# Minibinder design against an MSMEG_0570 family protein

The binder covers a mostly helical surface of an alphaproteobacterial MSMEG_0570 family nitrogen starvation response protein. The patch spans two helices, the loop joining them and neighboring strands, and mixes charged side chains with tyrosines. All structures and binding outcomes here are predictions from modeling, not measurements.

Target sequence (possibly one domain of the protein): MPETRFTVRWPDGRTEQLYSPSTVVRDHLTAGQTYPLEDFTQRCRVALEQASTRVEAKYGYRCTSADDQLAQIERKVSTFKAPADVVCLSIS

Starting binder, 91 residues: SELKRYKKRLRKALKKLEKAAKTGSYKEFRKAAKEFFQAEHRIMEEIEEPSKEMKKLFRRLYKADRLLIKVAMDEVIEGASVVIKKLMKIL

The two are predicted to dock like this:
């Protein structure tokens, strides 16, 4: 599956380009849509876990790229007070 | 060999990561680390049926990568050189 990048605007107004090793993220996020942080995090978790499953089936070990991206998202989200929203600006 | 070519691709990305770590810039280090992990994933996807040697290589890389993720998350670049050196020995 081709890798995918998605750009978000965090609650503090900063933008960041995030990475998915597959296109599965397109099944969970929509460009232009605003998400509560907890909902966004859960959608990313599901998408990145699915992306890692193909690699794990082949090698017996997880994809570092997917694990790293999820860890970064969870860390970033933890810096904001709930309730807060994130905007998915684009998926390319 | 295929393995040799894959290692060469990873060494190129790893050298960029080493250079970024030496700048002391967390932003540059983080970007290069992400690109290194992406290079690993691309190779793992390209290989349809990994050999025992390929599985062993990526297992060793995965273990070292966990330490690198911790350095990136803690923003303590000083520890990066030790982990990068370990990765270079693996490749």
């Amino acid at each position: 599956m081709p890798e995918t990048r998605f750009t978000v605007r965090w609650p503090d107004g900063r933008t960041e380009q995030l990475y998915s090793p597959s296109t599965v993220v397109r099944d969970h996020l929509t460009a232009g849509q605003t998400y509560p942080l907890e909902d966004f995090t859960q959608r990313c978790r599901v998408a990145l876990e699915q992306a890692s499953t193909r690699v794990e089936a082949k090698y017996g070990y997880r994809c570092t790229s997917a694990d790293d991206q999820l860890a970064q998202i969870e860390r970033k989200v933890s810096t904001f007070k709930a309730p807060a929203d994130v905007v998915c600006l684009s998926i390319s | 060999s295929e393995l040799k070519r894959y290692k060469k691709r990873l060494r190129k990305a790893l050298k960029k990561l080493e250079k970024a770590a030496k700048t002391g810039s967390y932003k540059e280090f983080r970007k290069a680390a992400k690109e290194f992990f992406q290079a690993e994933h691309r190779i793992m996807e390209e290989i349809e049926e990994p050999s025992k040697e390929m599985k062993k290589l990526f297992r060793r890389l995965y273990k070292a990568d966990r330490l690198l993720i911790k350095v990136a998350m803690d923003e303590v670049i000083e520890g990066a050189s030790v982990v990068i050196k370990k990765l270079m020995k693996i490749l």

Each variant edits the parent sequence, the best binder so far, and is compared with it.

## 1. p.Phe37Tyr

The predicted effect of p.Phe37Tyr is positive. Both rings, on binder helix 2, lie against target Thr64, Ser65 and Asp68, and the variant adds contact between binder Glu45 and target Val55. A hydroxyl may suit this polar patch, although no new hydrogen bond appears. Tyr37 joins the parent sequence.

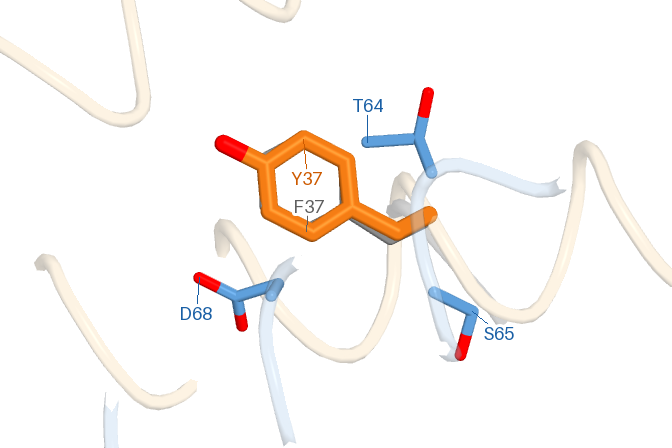
Position 37 in p.Phe37Tyr, with the old side chain gray, the new one orange and target Thr64, Ser65 and Asp68 blue. Each close-up shows one of several predicted models, with close polar atoms joined by dashes; some don't hold up in repeat predictions, and the text doesn't count them.

## 2. p.Gln38Trp and p.Ala72Asn

Together, p.Gln38Trp and p.Ala72Asn have a strongly negative predicted effect. In the parent, Gln38 on helix 2 hydrogen-bonds to target Arg5 and rests on Tyr19, while Ala72 on helix 3 grazes target Arg75. The variant cannot be placed reliably on the target. Either larger side chain could be responsible.

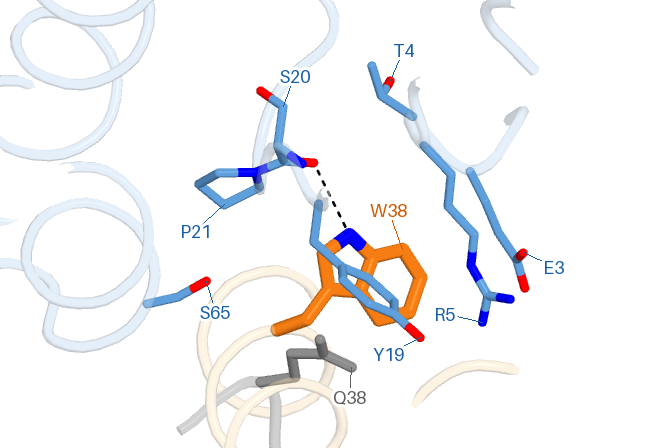
The p.Gln38Trp site with target Glu3, Thr4, Arg5, Tyr19, Ser20, Pro21 and Ser65.

## 3. p.Met44Gln

For p.Met44Gln, the predicted effect is negative. Glutamine at this helix 2 position retains the backbone hydrogen bonds with target Lys58 and Tyr59 and still touches Tyr59, but loses Val55. Neighboring binder Glu45 also loses Val55 and its bond to Lys58. A polar amide probably suits this nonpolar spot less well than methionine.

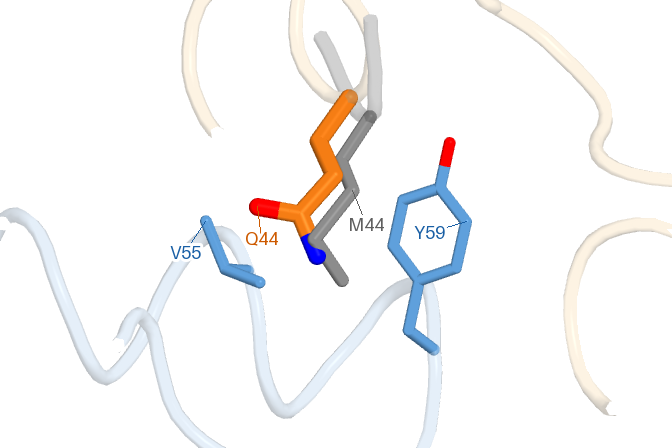
The p.Met44Gln site beside target Val55 and Tyr59.

## 4. p.Asp65Gln

The edit p.Asp65Gln has a negative predicted effect. On helix 3, either residue touches and hydrogen-bonds to target Thr64. Binder Tyr62 gains a bond to target Asp67, but binder Met44 and Glu45 lose their backbone bonds with target Lys58. The longer side chain may shift how the binder sits.

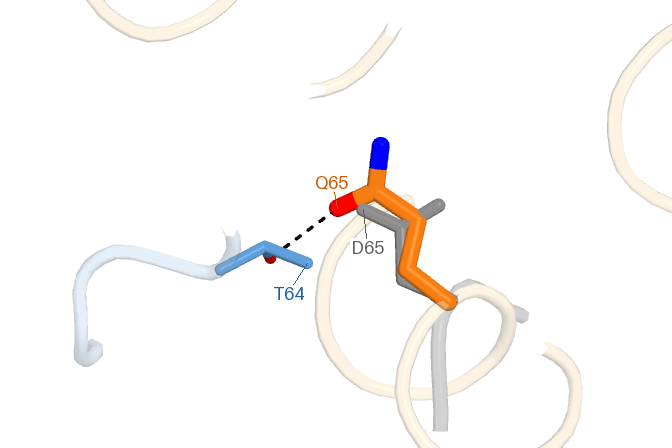
The p.Asp65Gln site next to target Thr64.

## 5. p.Gln38Asp and p.Glu46Lys

With p.Gln38Asp and p.Glu46Lys, both on helix 2, the predicted effect is neutral. The shorter Asp38 gives up target Arg5 and Tyr19 and only brushes Ser65, while position 46 has no lasting target contact in either form. Binder Met44 loses target Val55 and Lys58, but new contacts may compensate, including a hydrogen bond from binder His41 to target Tyr19. Neither edit is kept.

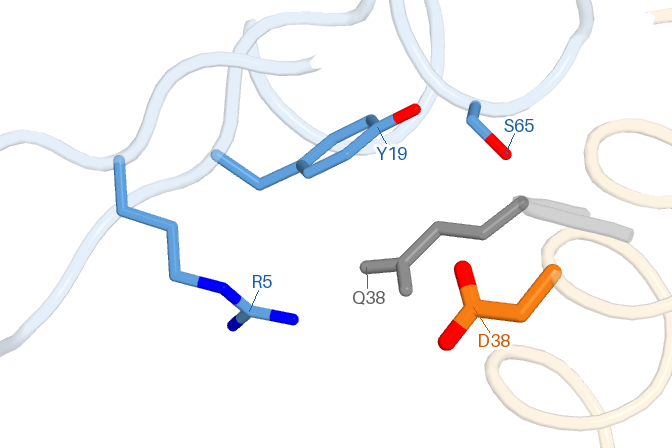
The p.Gln38Asp site with target Arg5, Tyr19 and Ser65.

## 6. p.Gln38Glu and p.Glu48Gln

Combining p.Gln38Glu with p.Glu48Gln gives a negative predicted effect. Glu38 stays on target Tyr19 and forms a salt bridge with Arg5. In the binder loop, residue 48 trades a faint contact with target Lys58 for one with Tyr59. Binder Met44 loses its hold on both of those residues, which may outweigh the salt bridge, though neither edit can be singled out.

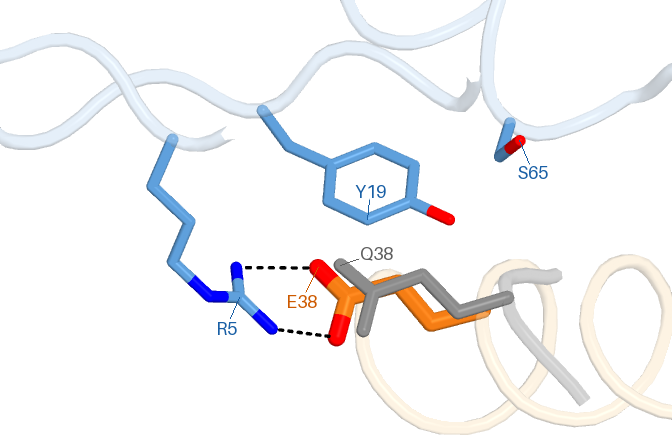
The p.Gln38Glu site with target Arg5, Tyr19 and Ser65.

## 7. p.Glu49Lys and p.Met73Leu

The pair p.Glu49Lys and p.Met73Leu has a positive predicted effect. Loop residue 49 makes no persistent target contact before or after. On helix 3, Leu73 preserves the parent methionine's packing and backbone bond with target Arg75 and also reaches Ala71, while binder Ile69 gains target Asp67. Leucine may fit more snugly, but the charge reversal could also contribute. Both edits enter the parent sequence.

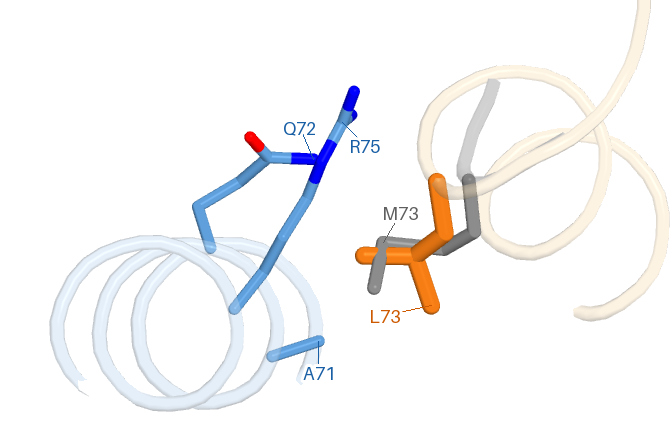
The p.Met73Leu site against target Ala71, Gln72 and Arg75.

## 8. p.Lys56Arg

A negative effect is predicted for p.Lys56Arg. Neither side chain at this helix 3 position steadily engages the target. Nearby, binder Lys55 and Arg59 lose backbone bonds with target Tyr61 and binder Phe58 loses its packing there, although Arg59 forms another bond to it. The effect seems indirect, and its cause is unclear.

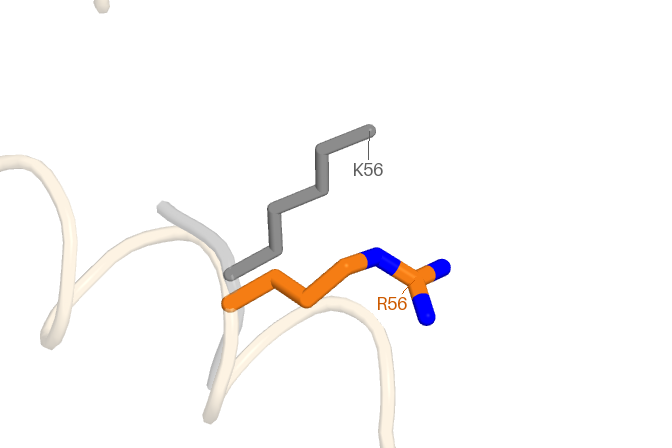
The p.Lys56Arg site, with no target residue near enough to draw.

## 9. p.Tyr37Glu

The predicted effect of p.Tyr37Glu is strongly negative. The parent's ring covers target Thr64, Ser65 and Asp68, whereas the variant has no dependable binding arrangement. Glutamate removes the broad surface that phenylalanine and tyrosine share, and Asp68 probably repels its charge.

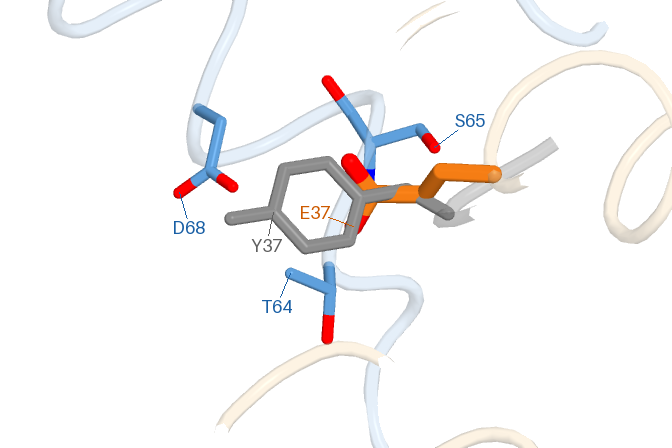
The p.Tyr37Glu site with target Thr64, Ser65 and Asp68.

## 10. p.Lys34Phe

On helix 2, p.Lys34Phe yields a negative predicted effect. Lysine lightly touches target Asp68; phenylalanine instead leans on target Tyr19, and binder Gln38 gains a hydrogen bond to target Glu3. These added contacts do not explain the decline, but removing a positive charge near Asp68 might.

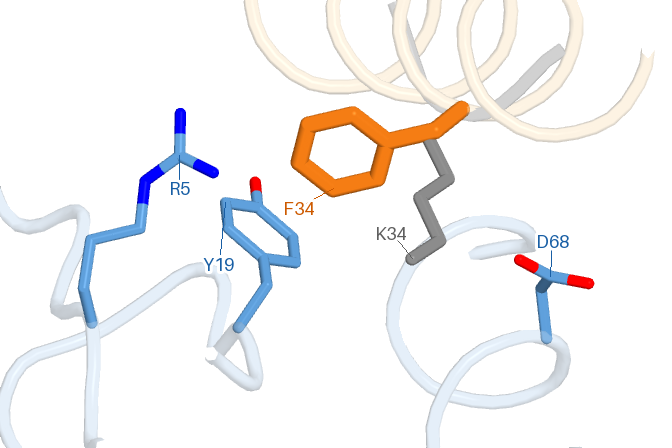
The p.Lys34Phe site among target Arg5, Tyr19 and Asp68.

## 11. p.Ala72Val

For p.Ala72Val, the predicted effect is strongly negative. In the current parent, Ala72 makes a backbone hydrogen bond with target Arg75. Valine loses it and only skims target Gln72. Its branched side chain may hinder close approach, and it is less favorable in a helix.

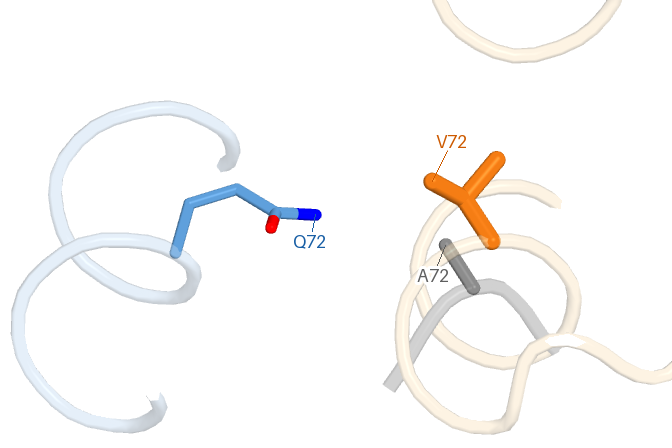
The p.Ala72Val site near target Gln72.

## 12. p.Met54Phe

The edit p.Met54Phe carries a negative predicted effect. Methionine on helix 3 has marginal contact with target Tyr59, and phenylalanine has no steady contact at all. So small a change at the interface leaves the result largely unexplained.

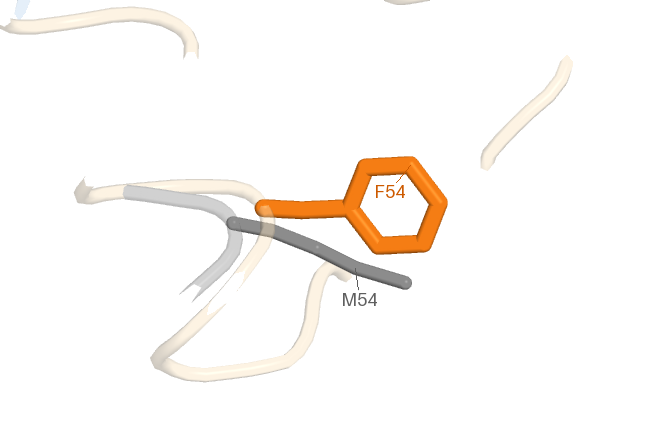
The p.Met54Phe site, with no target residue within drawing range.

## 13. p.Ile69Thr

With p.Ile69Thr, a strongly negative effect is predicted. Isoleucine on helix 3 sits against target Asp67 and Asp68, while the smaller threonine only brushes target Thr64 and Asp68. Binder Glu45 also loses its backbone bond with target Lys58. Nonpolar bulk appears to matter here even though the surface is acidic.

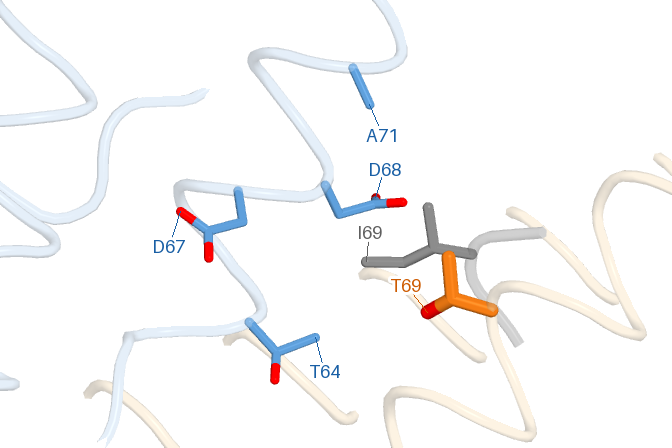
The p.Ile69Thr site with target Thr64, Asp67, Asp68 and Ala71.

## 14. p.Ala72Phe

The predicted effect of p.Ala72Phe is negative. Phenylalanine loses alanine's backbone bond with target Arg75 and makes only glancing contact with target Gln72 and Arg75. The site seems to prefer a small residue, but size cannot be the whole explanation, since valine costs more.

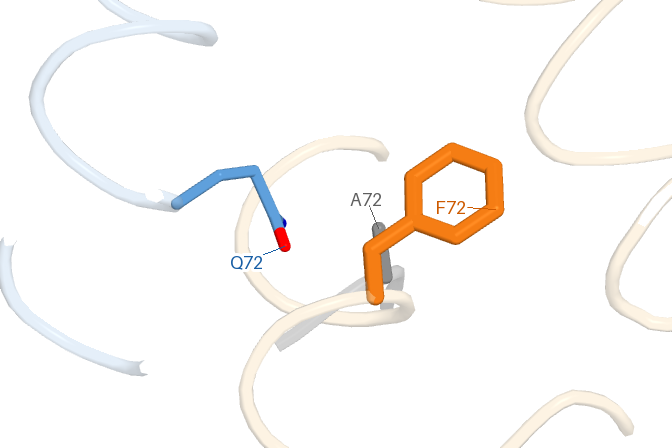
The p.Ala72Phe site near target Gln72.

## 15. p.Glu45Gln

A strongly negative effect is predicted for p.Glu45Gln. Glutamate on helix 2 forms a salt bridge with target Arg54, contacts Val55 and makes a backbone bond with Lys58. Glutamine loses all of these, just grazing target Pro2 and Tyr59, and binder Met44 loses its packing too. Because the shapes are so similar, the charge is probably what anchors this region.

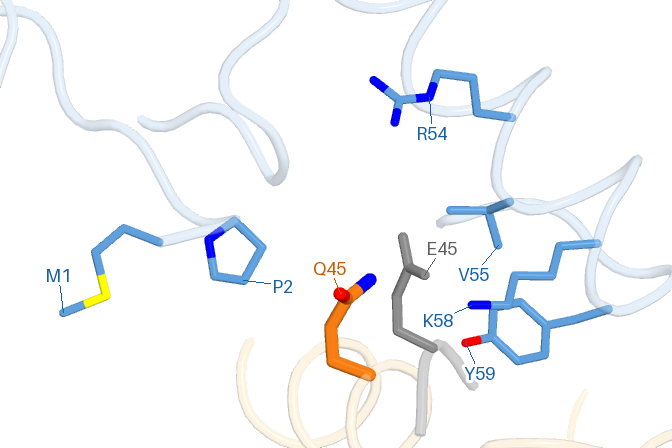
The p.Glu45Gln site with target Met1, Pro2, Arg54, Val55, Lys58 and Tyr59.

## 16. p.Ile43Val and p.Arg59Asn

Jointly, p.Ile43Val and p.Arg59Asn have a strongly negative predicted effect. Val43 on helix 2 loses isoleucine's light touch on target Tyr59. Asn59 on helix 3 still lies against target Tyr61, but bonds to the Gly60 backbone instead of Tyr61. Binder Met44 comes away from target Val55, Lys58 and Tyr59. Either shortened side chain might unsettle the fit.

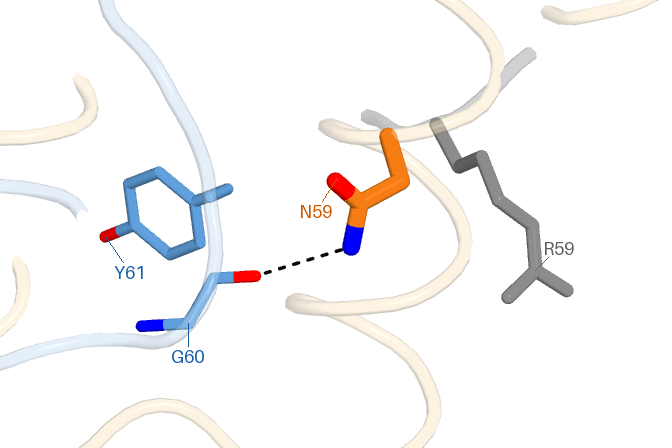
The p.Arg59Asn site beside target Gly60 and Tyr61.

## The resulting binder

The best design is variant 7, carrying p.Phe37Tyr, p.Glu49Lys and p.Met73Leu. Its predicted binding is far better than that of the starting binder, and its interface is modeled with confidence.

Final sequence: SELKRYKKRLRKALKKLEKAAKTGSYKEFRKAAKEFYQAEHRIMEEIEKPSKEMKKLFRRLYKADRLLIKVALDEVIEGASVVIKKLMKIL

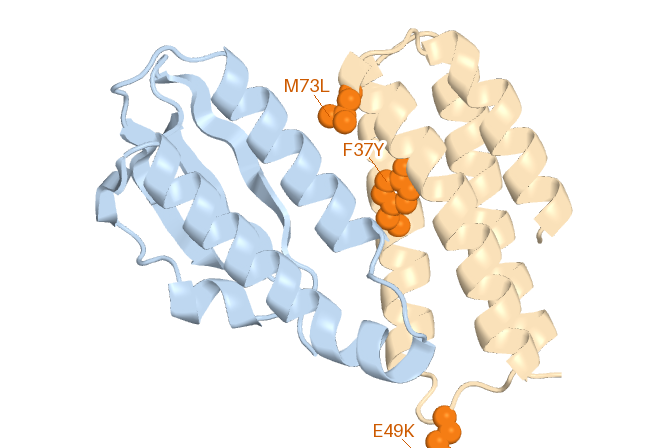
The final complex, with the target pale blue, the binder pale orange and side chains that differ from the start as orange spheres.

## What the target favors

On binder helix 2, the predictions favor an aromatic ring at 37, preferably tyrosine, over target Thr64, Ser65 and Asp68. They also favor nonpolar Met44 against target Val55 and Tyr59, and acidic Glu45 opposite target Arg54.

On helix 3, they favor short Asp65 at target Thr64, bulky nonpolar Ile69 at target Asp67 and Asp68, and small Ala72 near target Arg75. Leu73 suits target Ala71 and Arg75, though its benefit is seen only together with binder Lys49. Binder Phe58, Arg59 and Tyr62 cover target Tyr61, with their individual contributions untested.

The predictions argue most strongly against an acid at binder position 37, loss of the charge at 45, a small polar residue at 69 and valine at 72. Edits with little direct contact, as at 54 and 56, can still be costly, and a new salt bridge or aromatic contact does not ensure better predicted binding.